# Nanobody design against a Bremerella protein

Our target is a carboxypeptidase regulatory-like domain-containing protein from Bremerella.

Target sequence: MNLTRNQWRQILPLLSILALTVGCGQTTYDGVGAVEGTITLDGHAYPNAMITFSPINGGRPSNGLTDEQGHYELVYIRTQKGAEVGQHSVKILTMPEKHNGPGMPSTAMPKEVLPIRYNRRSELKATVEEKANTIDFALESK

Starting nanobody, numbered sequentially along the chain: QVQLQESGGGLVQPGGSLRLSCAASGTFSNLFFSGWYRQAPGKERELVASIYAFDITIYAESVEGRFTISRDNVKNTLYLQMNSLKPEDTAMYYCRDYLDGSWGQGTQVTVSS

Modelled complex:
Amino acid sequence: MNLTRNQWRQILPLLSILALTVGCGQTTYDGVGAVEGTITLDGHAYPNAMITFSPINGGRPSNGLTDEQGHYELVYIRTQKGAEVGQHSVKILTMPEKHNGPGMPSTAMPKEVLPIRYNRRSELKATVEEKANTIDFALESK
Amino acid sequence: QVQLQESGGGLVQPGGSLRLSCAASGTFSNLFFSGWYRQAPGKERELVASIYAFDITIYAESVEGRFTISRDNVKNTLYLQMNSLKPEDTAMYYCRDYLDGSWGQGTQVTVSS
């Protein structure tokens, strides 16, 4: 029983500090987990894509945008990162090419590059846990 | 599925202004990725403006500087402010939800002296 007293030094401070002192209540949302990940298409990083996580239960969606490395991070509300904990339907869309030339082509109205199973009729799902989540999407063009 | 209803079209003189509205109903998160399109008689439907998450906006060159797209998350409504209207802006204007591909029924804008 001599070693049990040496365990007291690590138990208390970490939980109390994180839970109480950070809690001015401004930046923390209960039931939200941080989400980041990478999107690839046919094994290649897929930049300039919008990704939306929509809670199955009809709660608030979260959105991200992939960078040049195909990496995204979800934003929930204002600057709060993450998504609601639980199951989500996921939609991935390609942003239209920037319009720097002649007027937007009407006959070449931008086709979504990604298959419909990743967006309008998405089959993608994800589960968000109340922790940091890394959720990757390996998409196929076919 | 999202249901979209445009309003605010009408007859206006050149140089005038109109504000189009698109009210979305149905499931939440509609209009997060959305835009305005227009179609003149005998022409194909063309993009006018888009708004994406993080307030990223894209405009057709022909309307840049004259038109402003915006969104009200509380009212779940997409707007198009059209200033300095020209006869070539005459068209049926449609809003679109990019997430499910829904279109509204359109609102007519006519610019003539």

Every structure and binding effect here is a computed prediction, not a measurement.

## 1. Ile58Leu

For the Ile58Leu variant, predicted affinity stays level with the reference, meaning the best design so far, here the starting nanobody. In the binder's CDR2, Ile58 only grazes the target's Pro96. Leucine settles against Pro96 and Met104, and the binder's Ala60 picks up the target's Ser106. The added contact brings no clear gain, so we keep isoleucine.

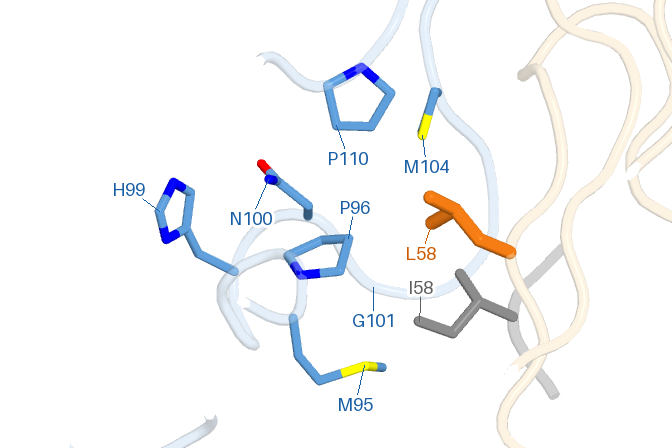
Ile58Leu, with the old side chain in gray, the new one in orange, and target residues including Pro96 and Met104 in blue. These views use one predicted model apiece and draw its polar contacts as dashes; some don't hold up in repeat predictions, and the text doesn't count them.

## 2. Phe54Thr and Leu99Tyr

Together, Phe54Thr and Leu99Tyr greatly weaken predicted affinity. In the reference, Phe54 of CDR2 lies against the target's Asn63, Gly64 and Val75, while Leu99 of CDR3 rests on the target's Lys91 and makes a backbone hydrogen bond to it. The variant has no reliable pose, and we cannot divide the blame between the swaps. Both are dropped.

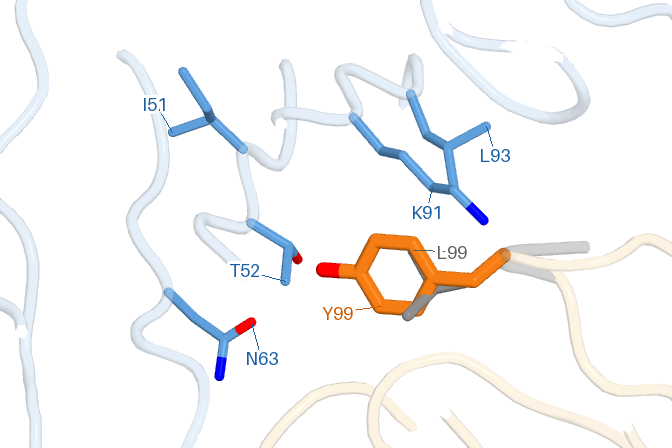
Leu99Tyr, with the variant laid onto the earlier design's pose, near the target's Thr52, Lys91 and Leu93.

## 3. Ser29Thr and Tyr52Gly

With Ser29Thr and Tyr52Gly, expected affinity is sharply diminished, and the binder's placement becomes uncertain. Ser29 in CDR1 has no lasting contact to lose, but Tyr52 in CDR2 covers the target's Met50, Met95 and Pro96. Removing its ring from that hydrophobic patch is the likelier cause, though this design does not isolate it. We keep neither swap.

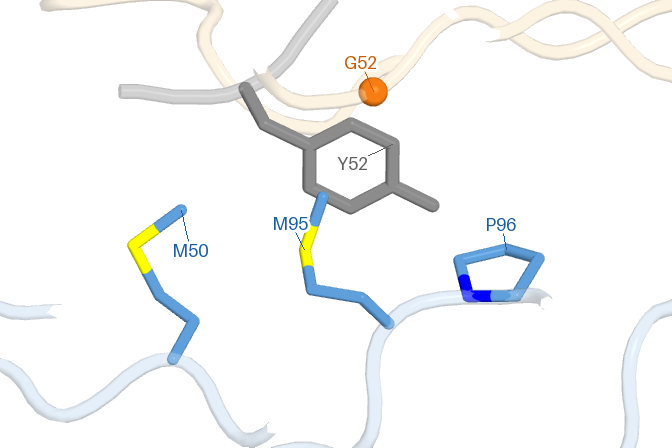
Tyr52Gly beside the target's Met50, Met95 and Pro96.

## 4. Phe32Trp

The binder with Phe32Trp is predicted to be a comparable hit to the reference. Phenylalanine at this CDR1 position leans on the target's Pro61, and the larger tryptophan leans on Asn63 instead. We seem to be trading one contact for another of similar worth, so Phe32 stays.

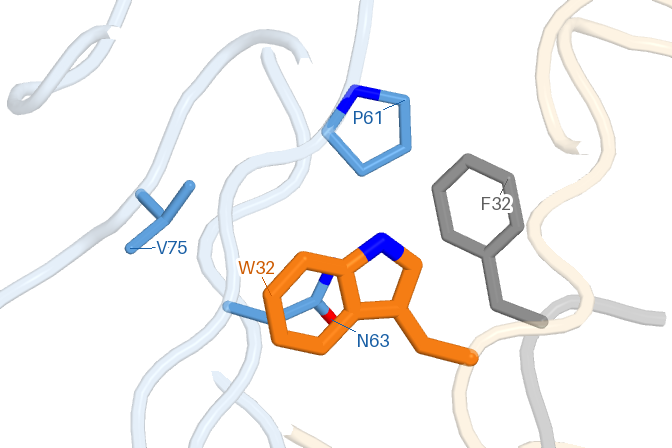
Phe32Trp with the target's Pro61, Asn63 and Val75.

## 5. Leu99Ile

For Leu99Ile, computed affinity falls. Leucine offers the target's Lys91 both side-chain contact and a backbone hydrogen bond, whereas the isoleucine variant cannot be placed with confidence. These side chains are equal in size, but isoleucine branches right next to the backbone, which may make that close approach awkward. We keep leucine.

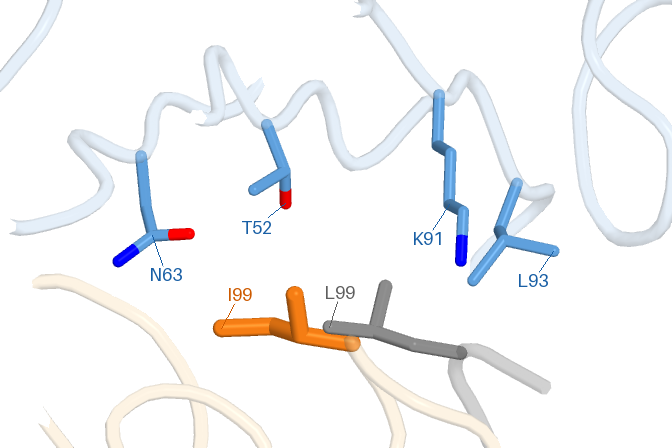
Leu99Ile near the target's Thr52, Lys91 and Leu93.

## 6. Tyr52Asp

Tyr52Asp weakens predicted affinity severely, leaving no dependable pose. Think about what the tyrosine touches on the target: Met50, Met95 and Pro96, all nonpolar. Aspartate is short and charged, so it would probably cover little of that surface and be costly to pull out of water. The reference stands.

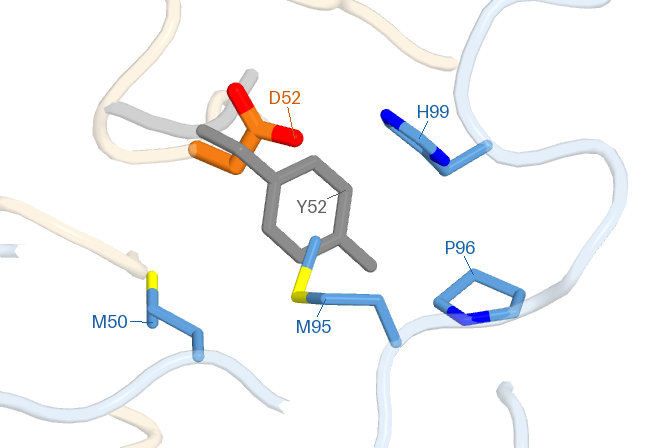
Tyr52Asp with the target's Met50, Met95, Pro96 and His99.

## 7. Phe54Leu

With Phe54Leu, modelled affinity is diminished. The phenyl ring lies across the target's Asn63, Gly64 and Val75, and with leucine the binding arrangement is unresolved. A glycine leaves its backbone open to a flat ring, and this reference may depend on that fit. Phe54 remains.

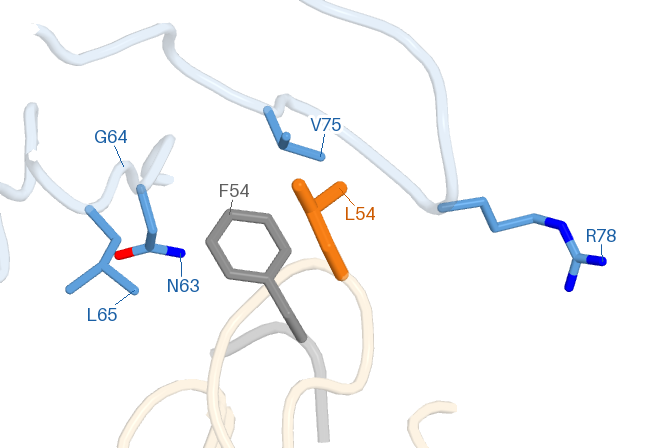
Phe54Leu near the target's Asn63, Gly64, Leu65 and Val75.

## 8. Tyr98Asn and Leu99Pro

The binder with Tyr98Asn and Leu99Pro is a far weaker predicted hit, without a trustworthy pose. In the reference's CDR3, Tyr98 only brushes the target's Leu93, while Leu99 holds the backbone hydrogen bond to Lys91. Proline restricts the backbone and has no amide hydrogen, so it could disrupt that pairing, although losing the tyrosine may also matter. Both swaps are discarded.

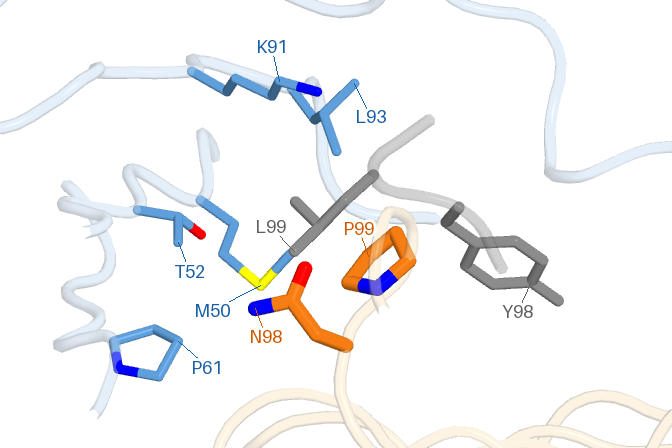
Tyr98Asn and Leu99Pro with the target's Thr52, Lys91 and Leu93.

## 9. Tyr52Met

For the Tyr52Met variant, predicted affinity falls steeply, and again no convincing pose emerges. Methionine ought to be chemically at home with the target's Met50, Met95 and Pro96, so being hydrophobic is apparently not enough. A flexible chain may be a poor substitute for tyrosine's broad, rigid face. The reference is unchanged.

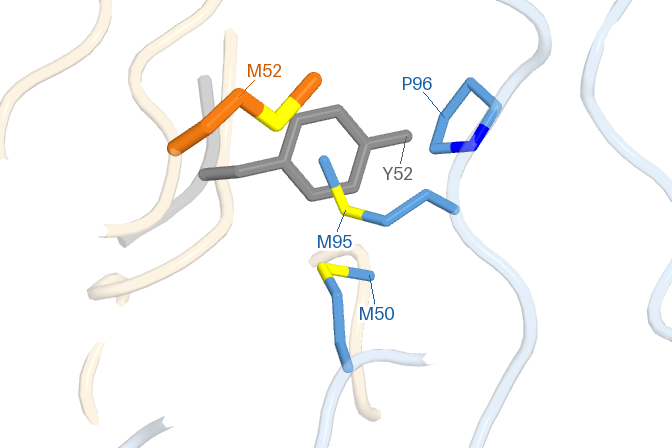
Tyr52Met beside the target's Met50, Met95 and Pro96.

## 10. Tyr52Trp

Tyr52Trp greatly improves predicted affinity. Tryptophan keeps the tyrosine's contacts with the target's Met50, Met95 and Pro96, extends to Leu93, and the binder's pose shifts. Set this beside glycine, aspartate and methionine, and we can infer that the patch favors a wide aromatic surface, which sits well against methionine sulfurs and proline rings. This design becomes the reference.

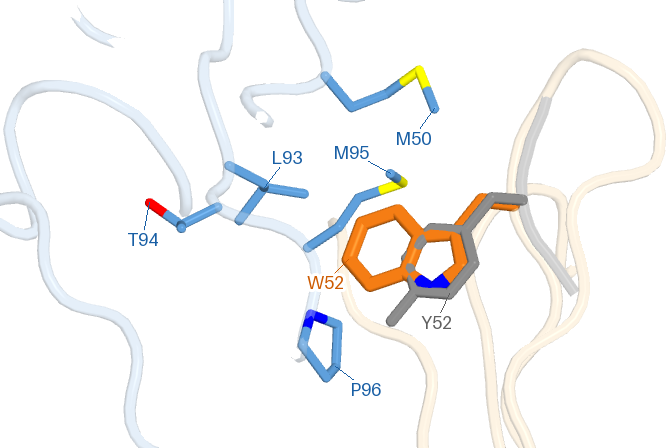
Tyr52Trp with the target's Met50, Leu93, Met95 and Pro96.

## 11. Phe33Asn

With Phe33Asn, expected affinity improves over the reference. Phe33 in CDR1 lies against the target's Met50, Asn63 and Leu93; asparagine gives up that packing and forms a hydrogen bond to the target's Thr52.

The pose moves again, bringing the binder's Phe28 onto the target's Arg60 and Pro61, and the binder's Leu99 onto the target's Thr52. The benefit may therefore come from reseating the binder as much as from the new bond. We carry Asn33 forward alongside Trp52.

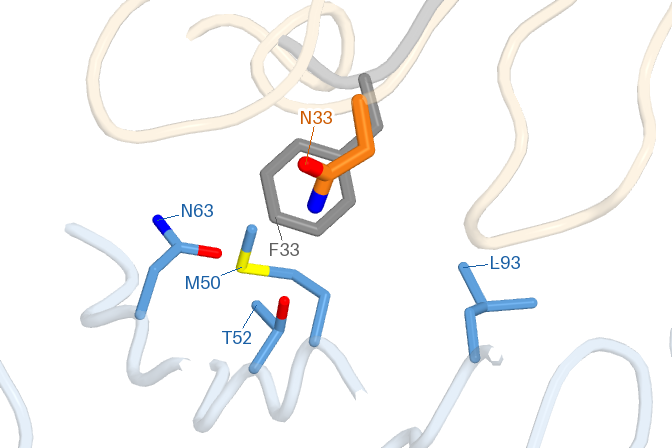
Phe33Asn among the target's Met50, Thr52, Asn63 and Leu93.

## 12. Ile56Thr

The binder with Ile56Thr is predicted to be a weaker hit. Both side chains at this CDR2 position touch the target's Met95, so a change of partner does not explain the loss. Plausibly the smaller, more polar threonine is a poorer match for methionine. Ile56 stays.

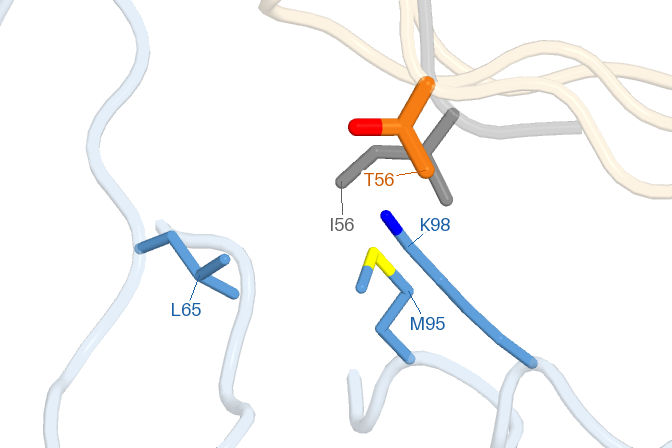
Ile56Thr with the target's Leu65, Met95 and Lys98.

## 13. Asn33Ser and Phe54Leu

For Asn33Ser with Phe54Leu, computed affinity stays level. Serine loses the hydrogen bond to the target's Thr52 and only skims Met50. Leucine retains phenylalanine's contacts with the target's Met50, Asn63, Gly64 and Val75, but lets go of Leu65.

Remember that Phe54Leu lowered predicted affinity in the starting nanobody. Perhaps the shifted pose is more forgiving, or perhaps serine compensates. We keep Asn33 and Phe54.

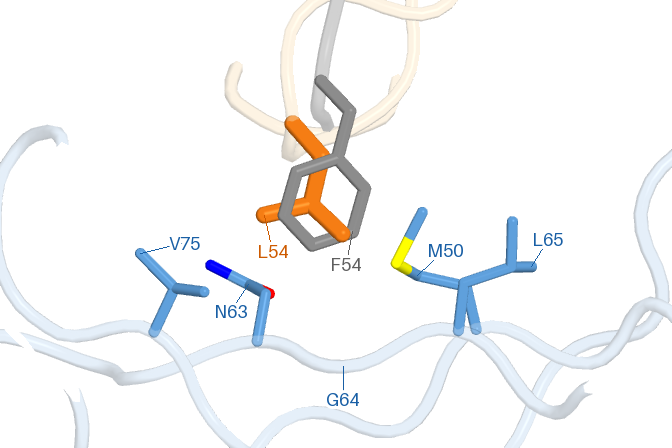
Phe54Leu with the target's Met50, Asn63, Gly64, Leu65 and Val75.

## 14. Thr57Gln

Thr57Gln leaves predicted affinity essentially as it is. Thr57 in CDR2 has no consistent partner, and the longer glutamine just reaches the target's Lys98. Such a glancing polar contact is probably worth little, and we stay with threonine.

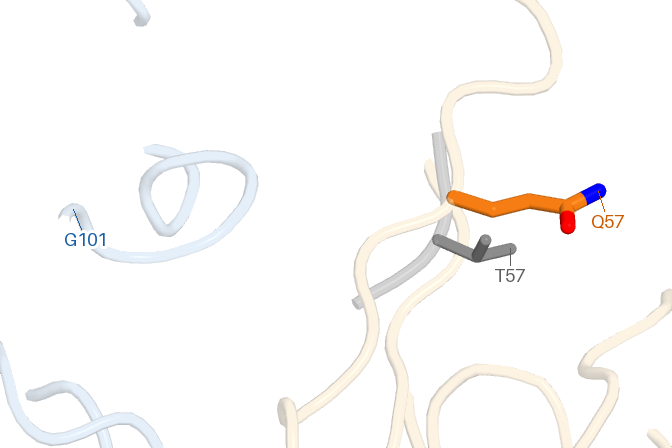
Thr57Gln near the target's Gly101.

## 15. Asn30Tyr and Leu99Met

With Asn30Tyr and Leu99Met, modelled affinity improves. Asn30 in CDR1 has no stable contact, whereas tyrosine rests on the target's Pro61, and the binder's Phe28 gives up Arg60 and Pro61. Met99 does what leucine did, touching the target's Thr52 and Lys91 and keeping the backbone hydrogen bond to Lys91.

The ring on proline is a tempting explanation, but neither swap is tested alone, so the credit belongs to the pair. Both enter the new reference.

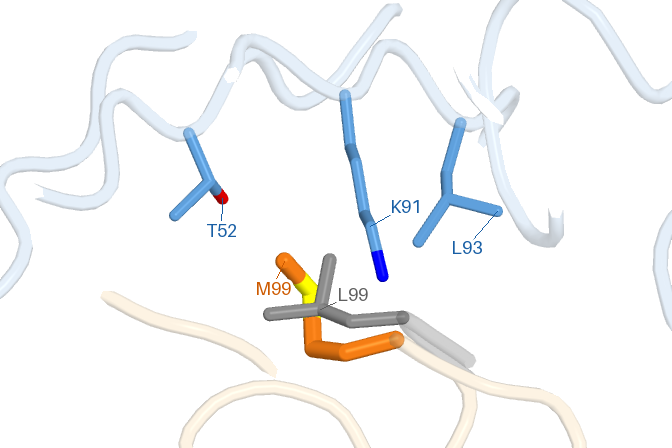
Leu99Met beside the target's Thr52, Lys91 and Leu93.

## 16. Phe32Tyr

The binder with Phe32Tyr is a comparable predicted hit. Either ring sits on the target's Pro61, and the added hydroxyl finds no steady partner. The ring appears to be doing the work, so we retain phenylalanine.

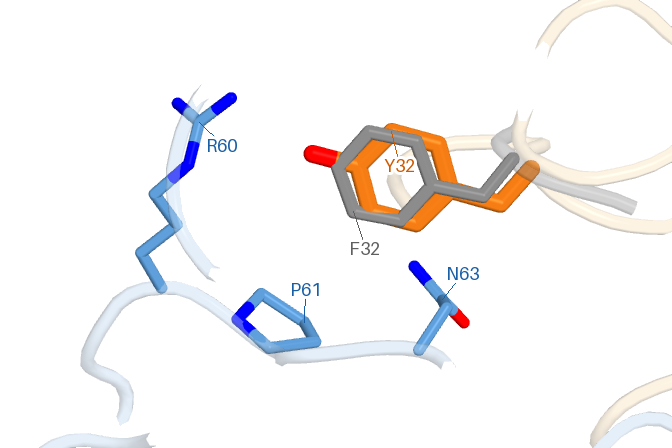
Phe32Tyr with the target's Arg60, Pro61 and Asn63.

## 17. Phe32Tyr and Ser34Thr

For Phe32Tyr with Ser34Thr, predicted affinity stays level. This time Tyr32 adds a hydrogen bond to the target's Arg60 while remaining on Pro61. Position 34 of CDR1 makes no regular contact with either side chain. A new hydrogen bond need not pay, possibly because it only replaces bonds to water. Neither swap is kept.

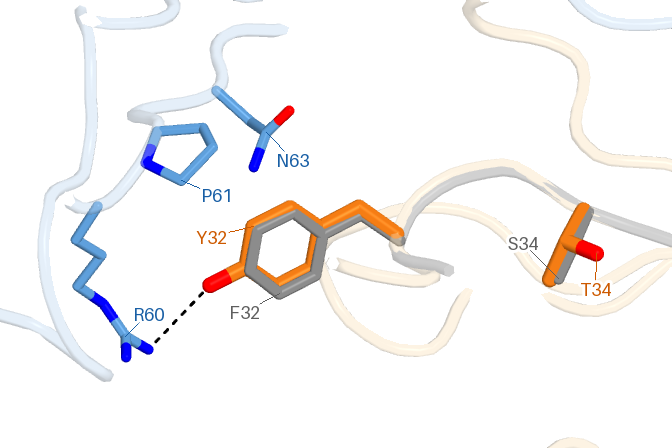
Phe32Tyr and Ser34Thr, with the target's Arg60, Pro61 and Asn63.

## 18. Asn33Thr

Asn33Thr weakens predicted affinity drastically. In the current reference, Asn33 only lightly touches the target's Met50, Thr52 and Asn63, while threonine presses on Met50. Those contacts do not account for so large a loss. Since serine was tolerated, albeit alongside Phe54Leu, threonine's branch next to the backbone may disturb the loop or its seating. We keep asparagine.

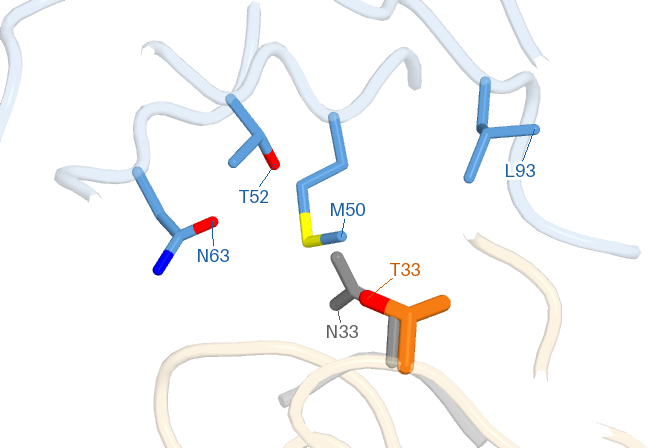
Asn33Thr among the target's Met50, Thr52, Asn63 and Leu93.

## What this target wants

The best design overall is design 15, carrying Asn30Tyr, Phe33Asn, Tyr52Trp and Leu99Met. It is predicted to bind far better than the starting nanobody, with a confidently modelled interface.

Final sequence: QVQLQESGGGLVQPGGSLRLSCAASGTFSYLFNSGWYRQAPGKERELVASIWAFDITIYAESVEGRFTISRDNVKNTLYLQMNSLKPEDTAMYYCRDYMDGSWGQGTQVTVSS

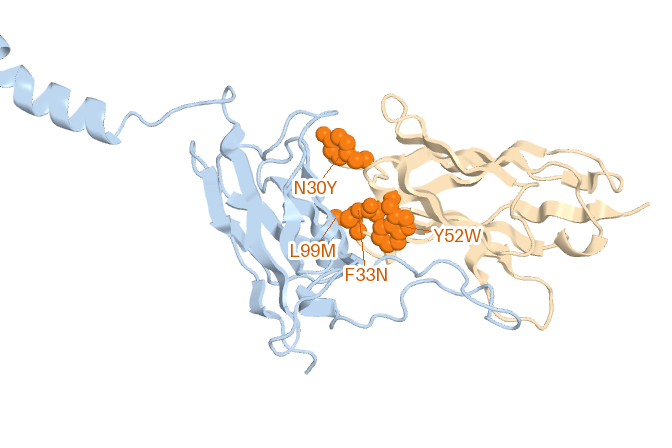
The final complex, with the target in pale blue, the binder in pale orange, and side chains that differ from the start as orange spheres.

Above all, the predictions favor a large aromatic at binder position 52, with tryptophan covering the target's Met50, Leu93, Met95 and Pro96. The rest of CDR2 supplies nonpolar support: Ala53 on the target's Met50 and Asn63, Phe54 extending across Gly64 and Val75, Ile56 on Met95, and isoleucine or leucine at 58 on Pro96.

In CDR1, they favor rings at positions 30 and 32, beside the target's Pro61, with little preference among the aromatics tried at 32. Position 33 does well with asparagine, although its hydrogen bond does not persist. In CDR3, leucine or methionine at 99 fits against the target's Thr52 and Lys91 and preserves the backbone hydrogen bond.

Some features remain untested. The binder's Phe28 ends up on the target's Gly58, its framework Tyr37 rests on Met109, and its Arg96 sits near the target's like-charged Arg120.

The predictions argue against giving up the ring at binder position 52, against threonine at 33 or 56, and against isoleucine at 99. Shrinking Phe54 is risky, and tyrosine and proline at 99 appear only in paired swaps that fared badly. Additional contacts at 32, 57 and 58 bring no clear predicted gain.